Researcher: The target is a PDZ domain-containing protein from Clupeocephala.

Target sequence: MSKVIQKKNHWTTKVNECAVLKDARGDLNVQLLGGAENGEFAYIGQVNDGVVVYKNGKLTEGALILEVENLPISGLPLYDVQTVIKNCSGPIRLRTVRQGKR

Starting minibinder: SGDDEGEISPEIRRLIKSMLKRFRKLLEEIKEEGLDEEVAELLAEHFYLILEYWARKFGGDTRKVERIAERMIEDIRYQFLFYDQ

A model of the two together, with the target as the first chain:
């Protein structure tokens, strides 16, 4: 098996943990896309680097969203994922898995 | 929701099981390339529950559920097996 060339410290191996602060309007300034109603895993879209504020870590555009605040978002429509975020006060913890897209 | 056992036809449940088996086979390939076991289990759970969501929402349309499953499998294959350019 010729795994040596392509597996070496690639982006696909680990869960990324990140905490993002809401701004004064309650926004994360991170685009969320996909979700069950689109027949897709939920994923991170555009991250507005000039505005987004992290408590920990960093989000990567294209990363699949696995959990929000330790709540598995498996099978949820995007609206429900955003409702979970809306109802949390304080930093929002996200667990994502990295992808190579954008 | 507490009514999921009565809303999904046996045909669609069989389809979902078949597609999940295919997705798990893909996840085994990706784990050989370094994907964490925990991530693989979460992806399998997400895949299954997304198909259940569609099965409940659109009931008897097995072709639509199948096409969604196929698209998700190919998206994951492309992302995780052909990512490093």
């Amino acid at each position: 098996m010729s795994k040596v060339i392509q597996k070496k410290n690639h982006w696909t191996t680990k869960v990324n943990e990140c905490a993002v602060l809401k701004d004064a309007r309650g926004d994360l300034n991170v685009q969320l896309l996909g979700g069950a109603e689109n027949g897709e895993f939920a994923y991170i879209g555009q991250v507005n680097d000039g505005v987004v504020v992290y408590k920990n870590g960093k989000l990567t555009e294209g990363a699949l969203i696995l959990e929000v605040e330790n709540l598995p978002i498996s099978g949820l429509p995007l609206y429900d994922v955003q409702t979970v975020i809306k109802n949390c006060s304080g930093p929002i913890r996200l667990r994502t898995v990295r992808q190579g897209k954008r | 929701s507490g009514d999921d056992e009565g809303e999904i036809s046996p045909e669609i449940r069989r389809l979902i099981k078949s597609m999940l088996k295919r997705f798990r086979k893909l996840l085994e390939e990706i784990k050989e390339e370094g994907l964490d076991e925990e991530v693989a289990e979460l992806l399998a759970e997400h895949f299954y529950l997304i198909l259940e969501y569609w099965a409940r929402k659109f009931g008897g349309d097995t072709r639509k559920v199948e096409r969604i499953a196929e698209r998700m499998i190919e998206d994951i294959r492309y992302q995780f097996l052909f990512y490093d350019q």

Modeller: All structures and binding outcomes here are predicted from modelled complexes, not measured.

Researcher: The first candidate is V39A, in binder helix 2, where valine touches target V15, L66 and V97. What happens?

Modeller: Computed binding goes up, making this the best design so far. Alanine keeps target V97 and meets K14, while binder G34 and D36 gain backbone hydrogen bonds with target T13. The smaller side chain probably lets that loop settle closer.

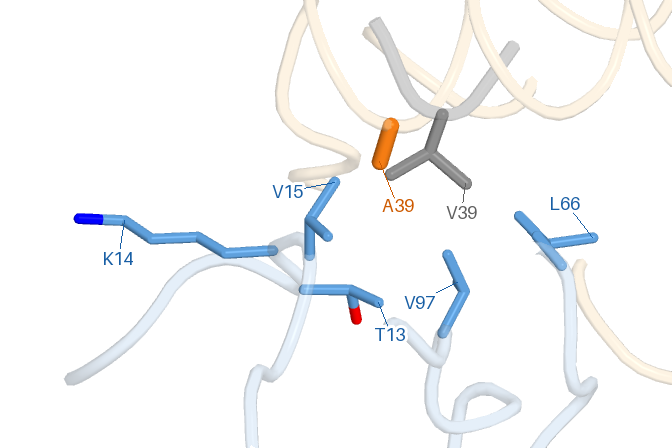
V39A near target T13, V15 and V97, with the old side chain gray, the new one orange and target residues blue. In every panel, a dashed line is a polar contact in that particular model; some don't hold up in repeat predictions, and the text doesn't count them.

Researcher: Keeping A39, what about L35F, E38D, H46Y and L49F? On the target, the leucine at 35 touches T13, the glutamate forms a salt bridge with R95, the histidine hydrogen-bonds to L66 and S74, and the other leucine grazes P72, S74 and G75.

Modeller: This candidate underperforms in silico. The aromatic rings find contacts, but the salt bridge and the hydrogen bond to target S74 disappear. Those losses may matter, though no single mutation can be blamed.

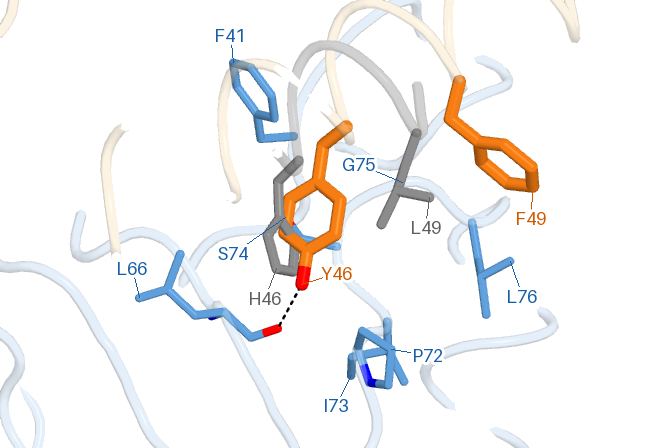
H46Y and L49F beside target F41, L66, S74 and G75.

Researcher: And L42A? That helix 2 leucine rests against target V15 and L66.

Modeller: Computed binding goes down sharply. Alanine hardly reaches either residue, and the binder repositions, with its M72 leaving target G39 and F41. A methyl group seems too small to hold this spot.

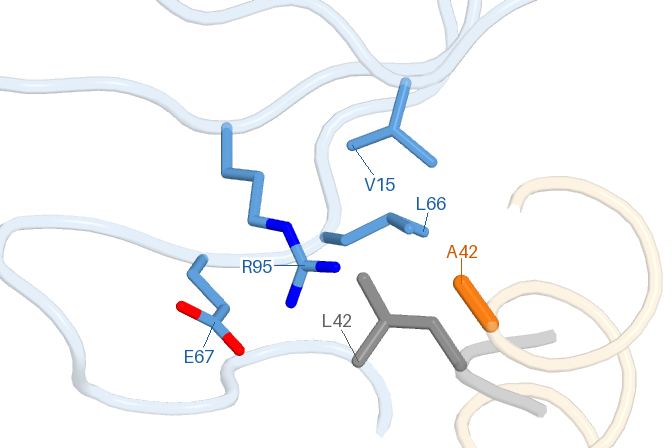
L42A with target V15, L66, E67 and R95.

Researcher: What if L42V replaces the same leucine, over target V15 and L66?

Modeller: It is inferior by the score to the best design so far. Valine only brushes target L66 and R95, and the binder moves again. Greasiness without reach is apparently insufficient.

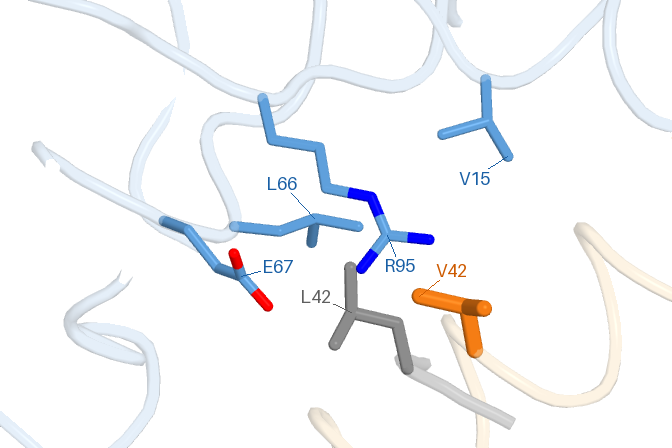
L42V with target V15, L66, E67 and R95.

Researcher: In helix 3, binder R71 hydrogen-bonds to the backbone of target N38. How does R71K fare?

Modeller: It underperforms badly in silico. Lysine finds no lasting partner, and binder M72 and I76 come off target F41 as the complex rearranges. The charge is unchanged, so arginine's longer reach and hydrogen-bonding geometry probably matter.

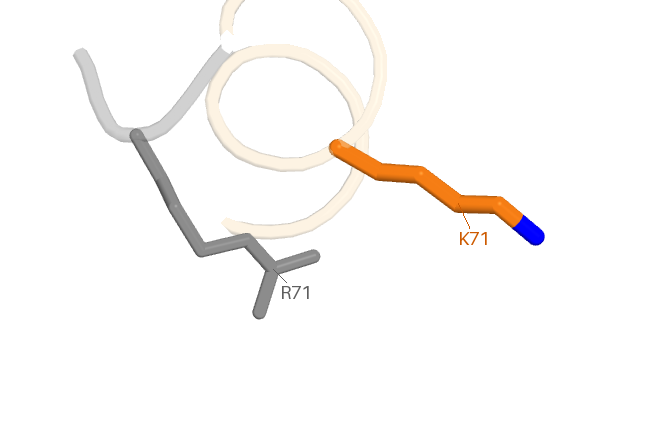
R71K, with the old binder overlaid on the new pose and no target residue near enough to draw.

Researcher: What about L35E, in the binder loop where leucine leans on target T13?

Modeller: Computed binding goes down. Glutamate makes no stable contact, the binder sits differently, and both backbone hydrogen bonds to target T13 are lost. The leucine may help hold the loop in place, which a water-loving carboxylate would do poorly.

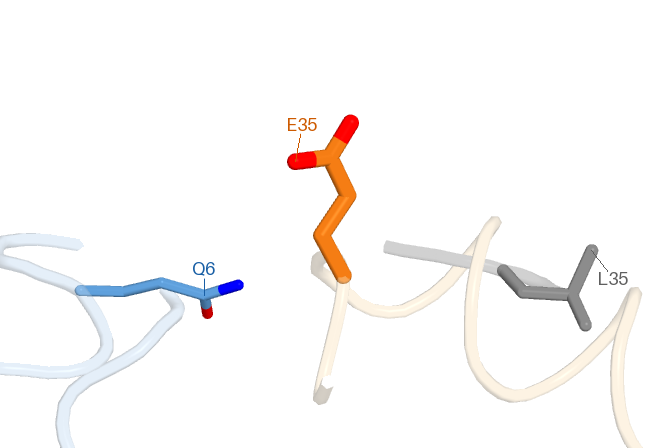
L35E near target Q6, with the old binder overlaid on the new pose.

Researcher: Next come F23K, E32F, E33D and L81A. Of the original residues, only the helix 1 phenylalanine has a consistent target partner, F41.

Modeller: The candidate is far inferior by the score. Lysine loses target F41, F32 finds nothing, and D33 and A81 merely skim target W11. Losing the contact between aromatic rings is a plausible cause, but the other mutations could contribute, perhaps by disturbing the binder's fold.

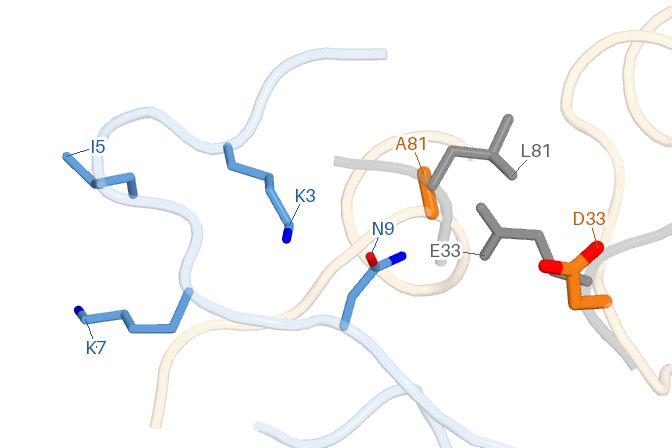
E33D and L81A near target K3, I5, K7 and N9.

Researcher: Now take L35N, L42Y, I50T and R71S. The leucines touch target T13, V15 and L66, the isoleucine covers target G39, F41 and S74, and the arginine bonds to target N38.

Modeller: Computed binding goes down steeply. No reliable placement of the binder emerges, so there are no new contacts to interpret. Several interface positions change at once, and their effects cannot be separated.

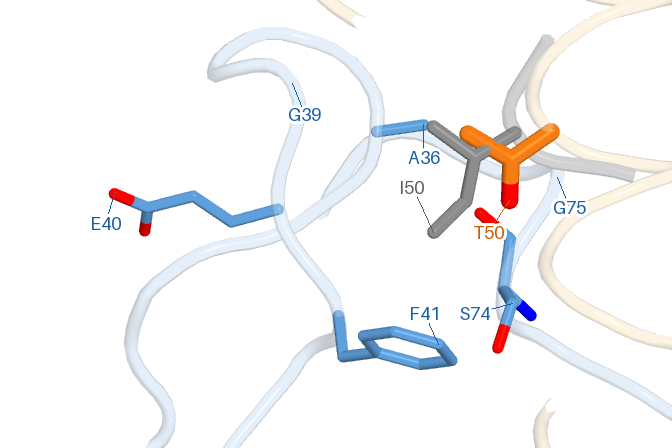
I50T near target G39, F41 and S74, with the variant overlaid on the earlier design's pose.

Researcher: What does Q79N do? This helix 3 glutamine lies against target Q99.

Modeller: It outperforms in silico and becomes the best design so far. Asparagine keeps that contact, adds a hydrogen bond to target Q99, and pairs backbone to backbone with target G100. The shorter amide probably lets the chains approach at a better hydrogen-bonding distance.

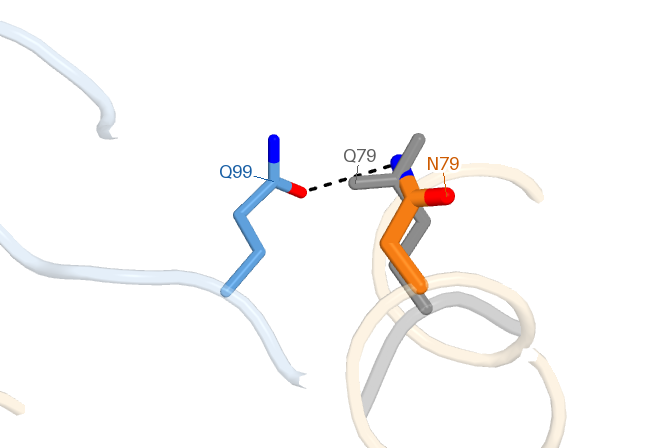
Q79N beside target Q99.

Researcher: With A39 and N79 retained, how about H46Q? The helix 2 histidine touches target F41, L66, P72 and S74, hydrogen-bonding to L66's backbone and to S74.

Modeller: That is inferior by the score. Glutamine still touches target F41 and S74 but makes neither hydrogen bond. Histidine's rigid ring likely fills the space and aims its polar atoms better than a flexible amide can.

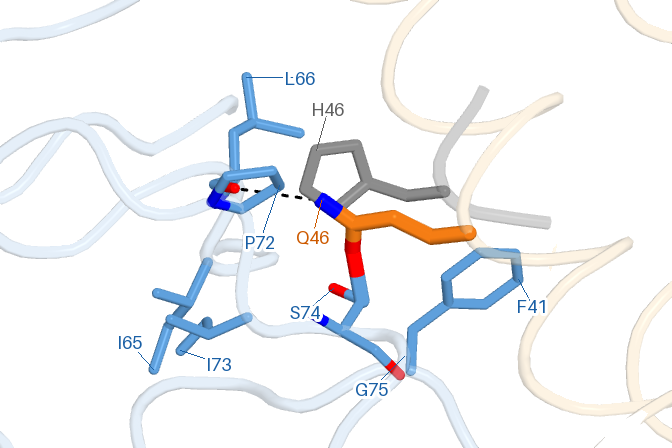
H46Q among target F41, L66, P72 and S74.

Researcher: Consider E38K, L42G, L49A and D84E. The glutamate pairs with target R95, the first leucine covers target V15 and L66, the second is at the contact's fringe, and the aspartate has no regular partner.

Modeller: Computed binding goes down by a wide margin. Lysine pairs with target E67 but brings positive charge close to R95, glycine loses the leucine's contacts, and the binder moves, giving up its backbone bonds to target T13. Repulsion and an emptied position 42 are both suspects.

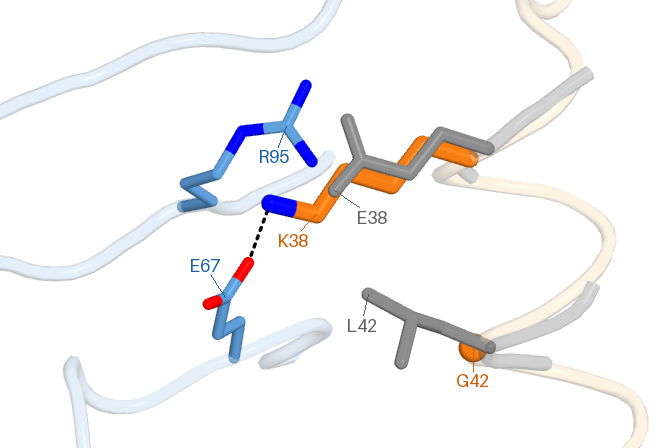
E38K and L42G near target E67 and R95, with the old binder overlaid on the new pose.

Researcher: And L42W, putting a large ring where leucine meets target V15 and L66?

Modeller: It underperforms severely in silico. Tryptophan keeps both contacts and adds target E67 and V97, yet the binder is displaced and its loop leaves target T13. The double ring may be too wide, buying local contacts at the expense of the overall fit.

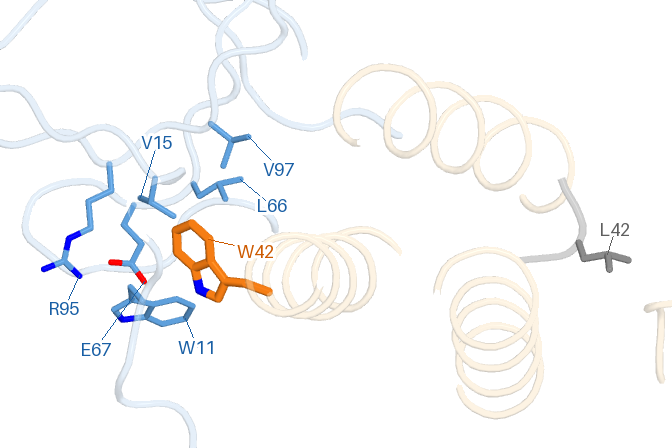
L42W among target V15, L66, E67 and V97, with the old binder overlaid on the new pose.

Researcher: Binder D36 touches target K14 and shares a backbone hydrogen bond with T13. What follows from D36S?

Modeller: Computed binding stays about level, so aspartate remains. Serine preserves both interactions, suggesting that the backbone matters more here than the negative charge.

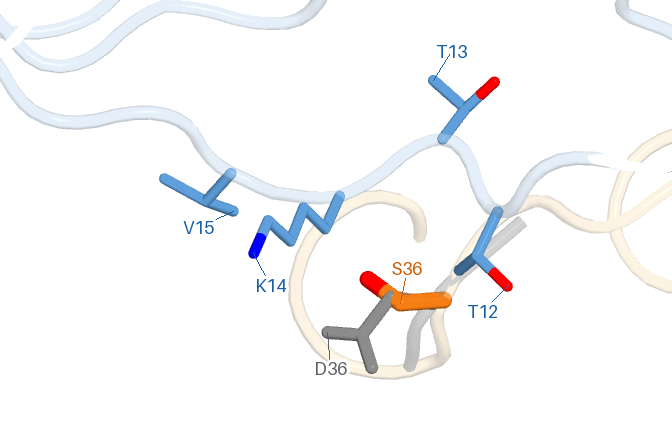
D36S beside target T13 and K14.

Researcher: What about Y83N, in the binder's tail, where tyrosine just grazes target G100 and K101?

Modeller: It is roughly equal by the score and is not kept. Asparagine brushes target K101 and R102 just as lightly. Such glancing contacts probably contribute little.

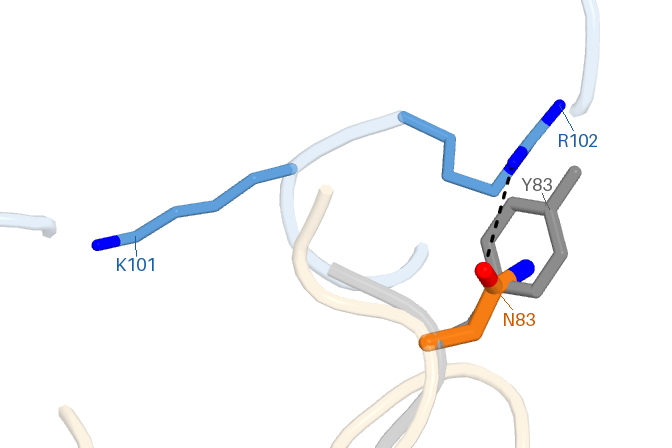
Y83N near target K101 and R102.

Researcher: How does E70D fare? That helix 3 glutamate has no persistent contact with the target.

Modeller: Computed binding goes down heavily. Aspartate has no partner either, yet the binder reorients and its W54 and M72 leave target G39. Contacts at position 70 do not explain this, though aspartate's weaker preference for helices might.

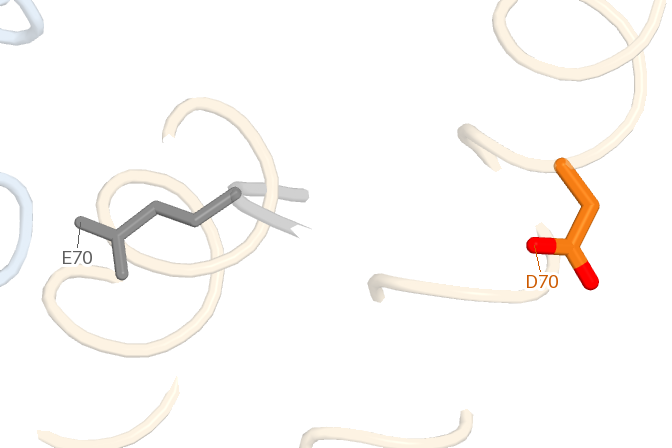
E70D, with the old binder overlaid on the new pose and no target residue near enough to draw.

Researcher: Suppose L42Y, L49G, W54Q and D84N come together. The leucines touch target V15 and L66 and skim P72, S74 and G75, respectively. The tryptophan bonds to target A36's backbone and covers E37 through G39, while the aspartate is unengaged.

Modeller: This candidate is superior by the score and becomes the best design so far. Tyrosine keeps target L66 and hydrogen-bonds to E67 and R95, glutamine bonds to the backbones of target A36 and E37, and G49 and N84 make little or no contact. The added hydrogen bonds plausibly help, but no mutation is isolated. L42Y also appeared in the candidate that could not be placed, so its companions evidently matter.

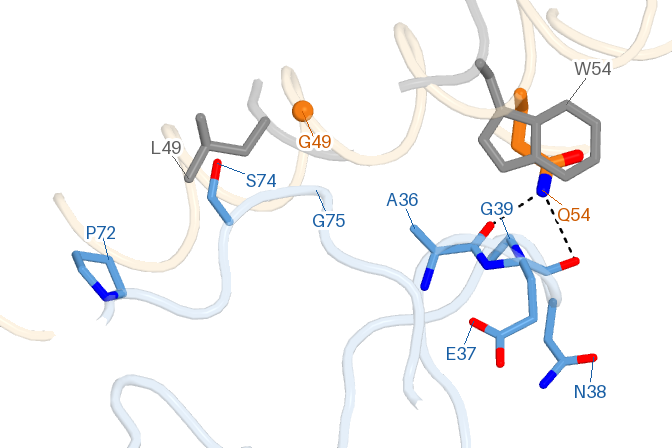
W54Q and L49G near target A36, E37, S74 and G75.

Researcher: On that design, what of D36Q, Y42H, F80V and F82V? The aspartate's backbone bonds to target T13, the tyrosine links target E67 and R95, F80 touches target L64, R98 and Q99, and F82 has no regular partner.

Modeller: It underperforms in silico. Glutamine trades the bond to target T13 for one to V15's backbone, histidine keeps target E67 but loses R95, and neither valine engages. The lost bond to R95 and the missing ring at binder position 80 may share the blame.

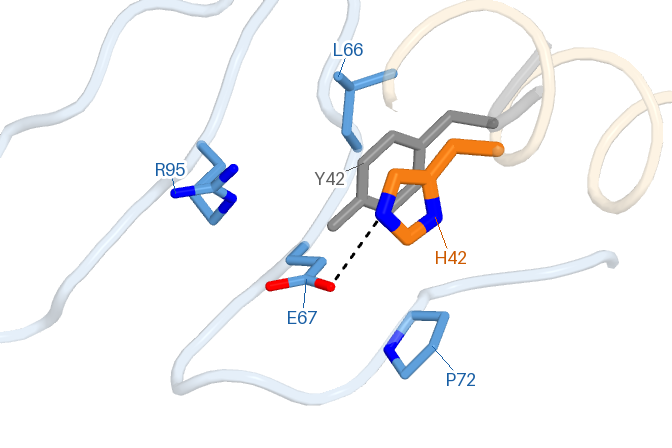
Y42H with target L66, E67, P72 and R95.

Researcher: Which design comes out best overall?

Modeller: The one carrying V39A, L42Y, L49G, W54Q, Q79N and D84N. Its computed binding is far above the starting design's, and its interface is predicted with confidence.

Final sequence: SGDDEGEISPEIRRLIKSMLKRFRKLLEEIKEEGLDEEAAEYLAEHFYGILEYQARKFGGDTRKVERIAERMIEDIRYNFLFYNQ

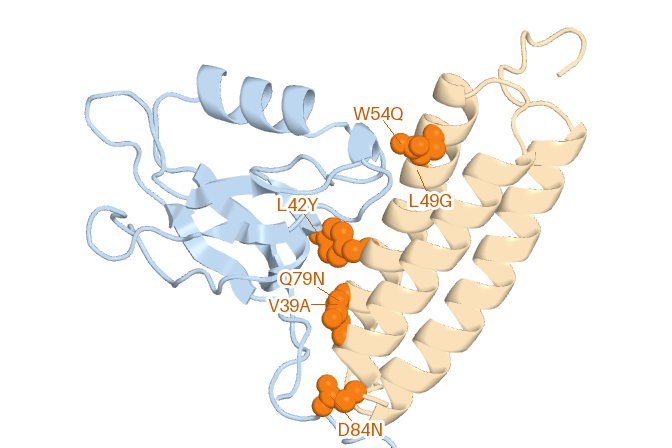
The final complex, with the target pale blue, the binder pale orange and side chains that differ from the start as orange spheres.

Researcher: What does this target want from a binder?

Modeller: The predictions favor a nonpolar cluster around target F41, supplied by binder F23, L43, F47, I50, M72 and I76, with histidine at 46 adding both contact and hydrogen bonds. Binder position 39 does better small, and leucine at 35 seems to support the backbone pairing with target T13. Position 42 needs to reach target L66, using leucine or, in the best combination, a tyrosine that also links E67 and R95.

Around that core, the models favor polar partners of suitable length: binder E38 for target R95, R71 for the backbone of target N38, and N79 for target Q99 and G100. The best design also has Q54 bonding to the target's backbone and F80 against target L64, though neither was tested alone. Binder positions 36 and 83 tolerate the small polar replacements tried.

The predictions argue against small residues or tryptophan at binder position 42, glutamate at 35, glutamine at 46 and probably positive charge near target R95. They also caution against assuming that conservative mutations are harmless, since R71K and E70D each sharply lower computed binding.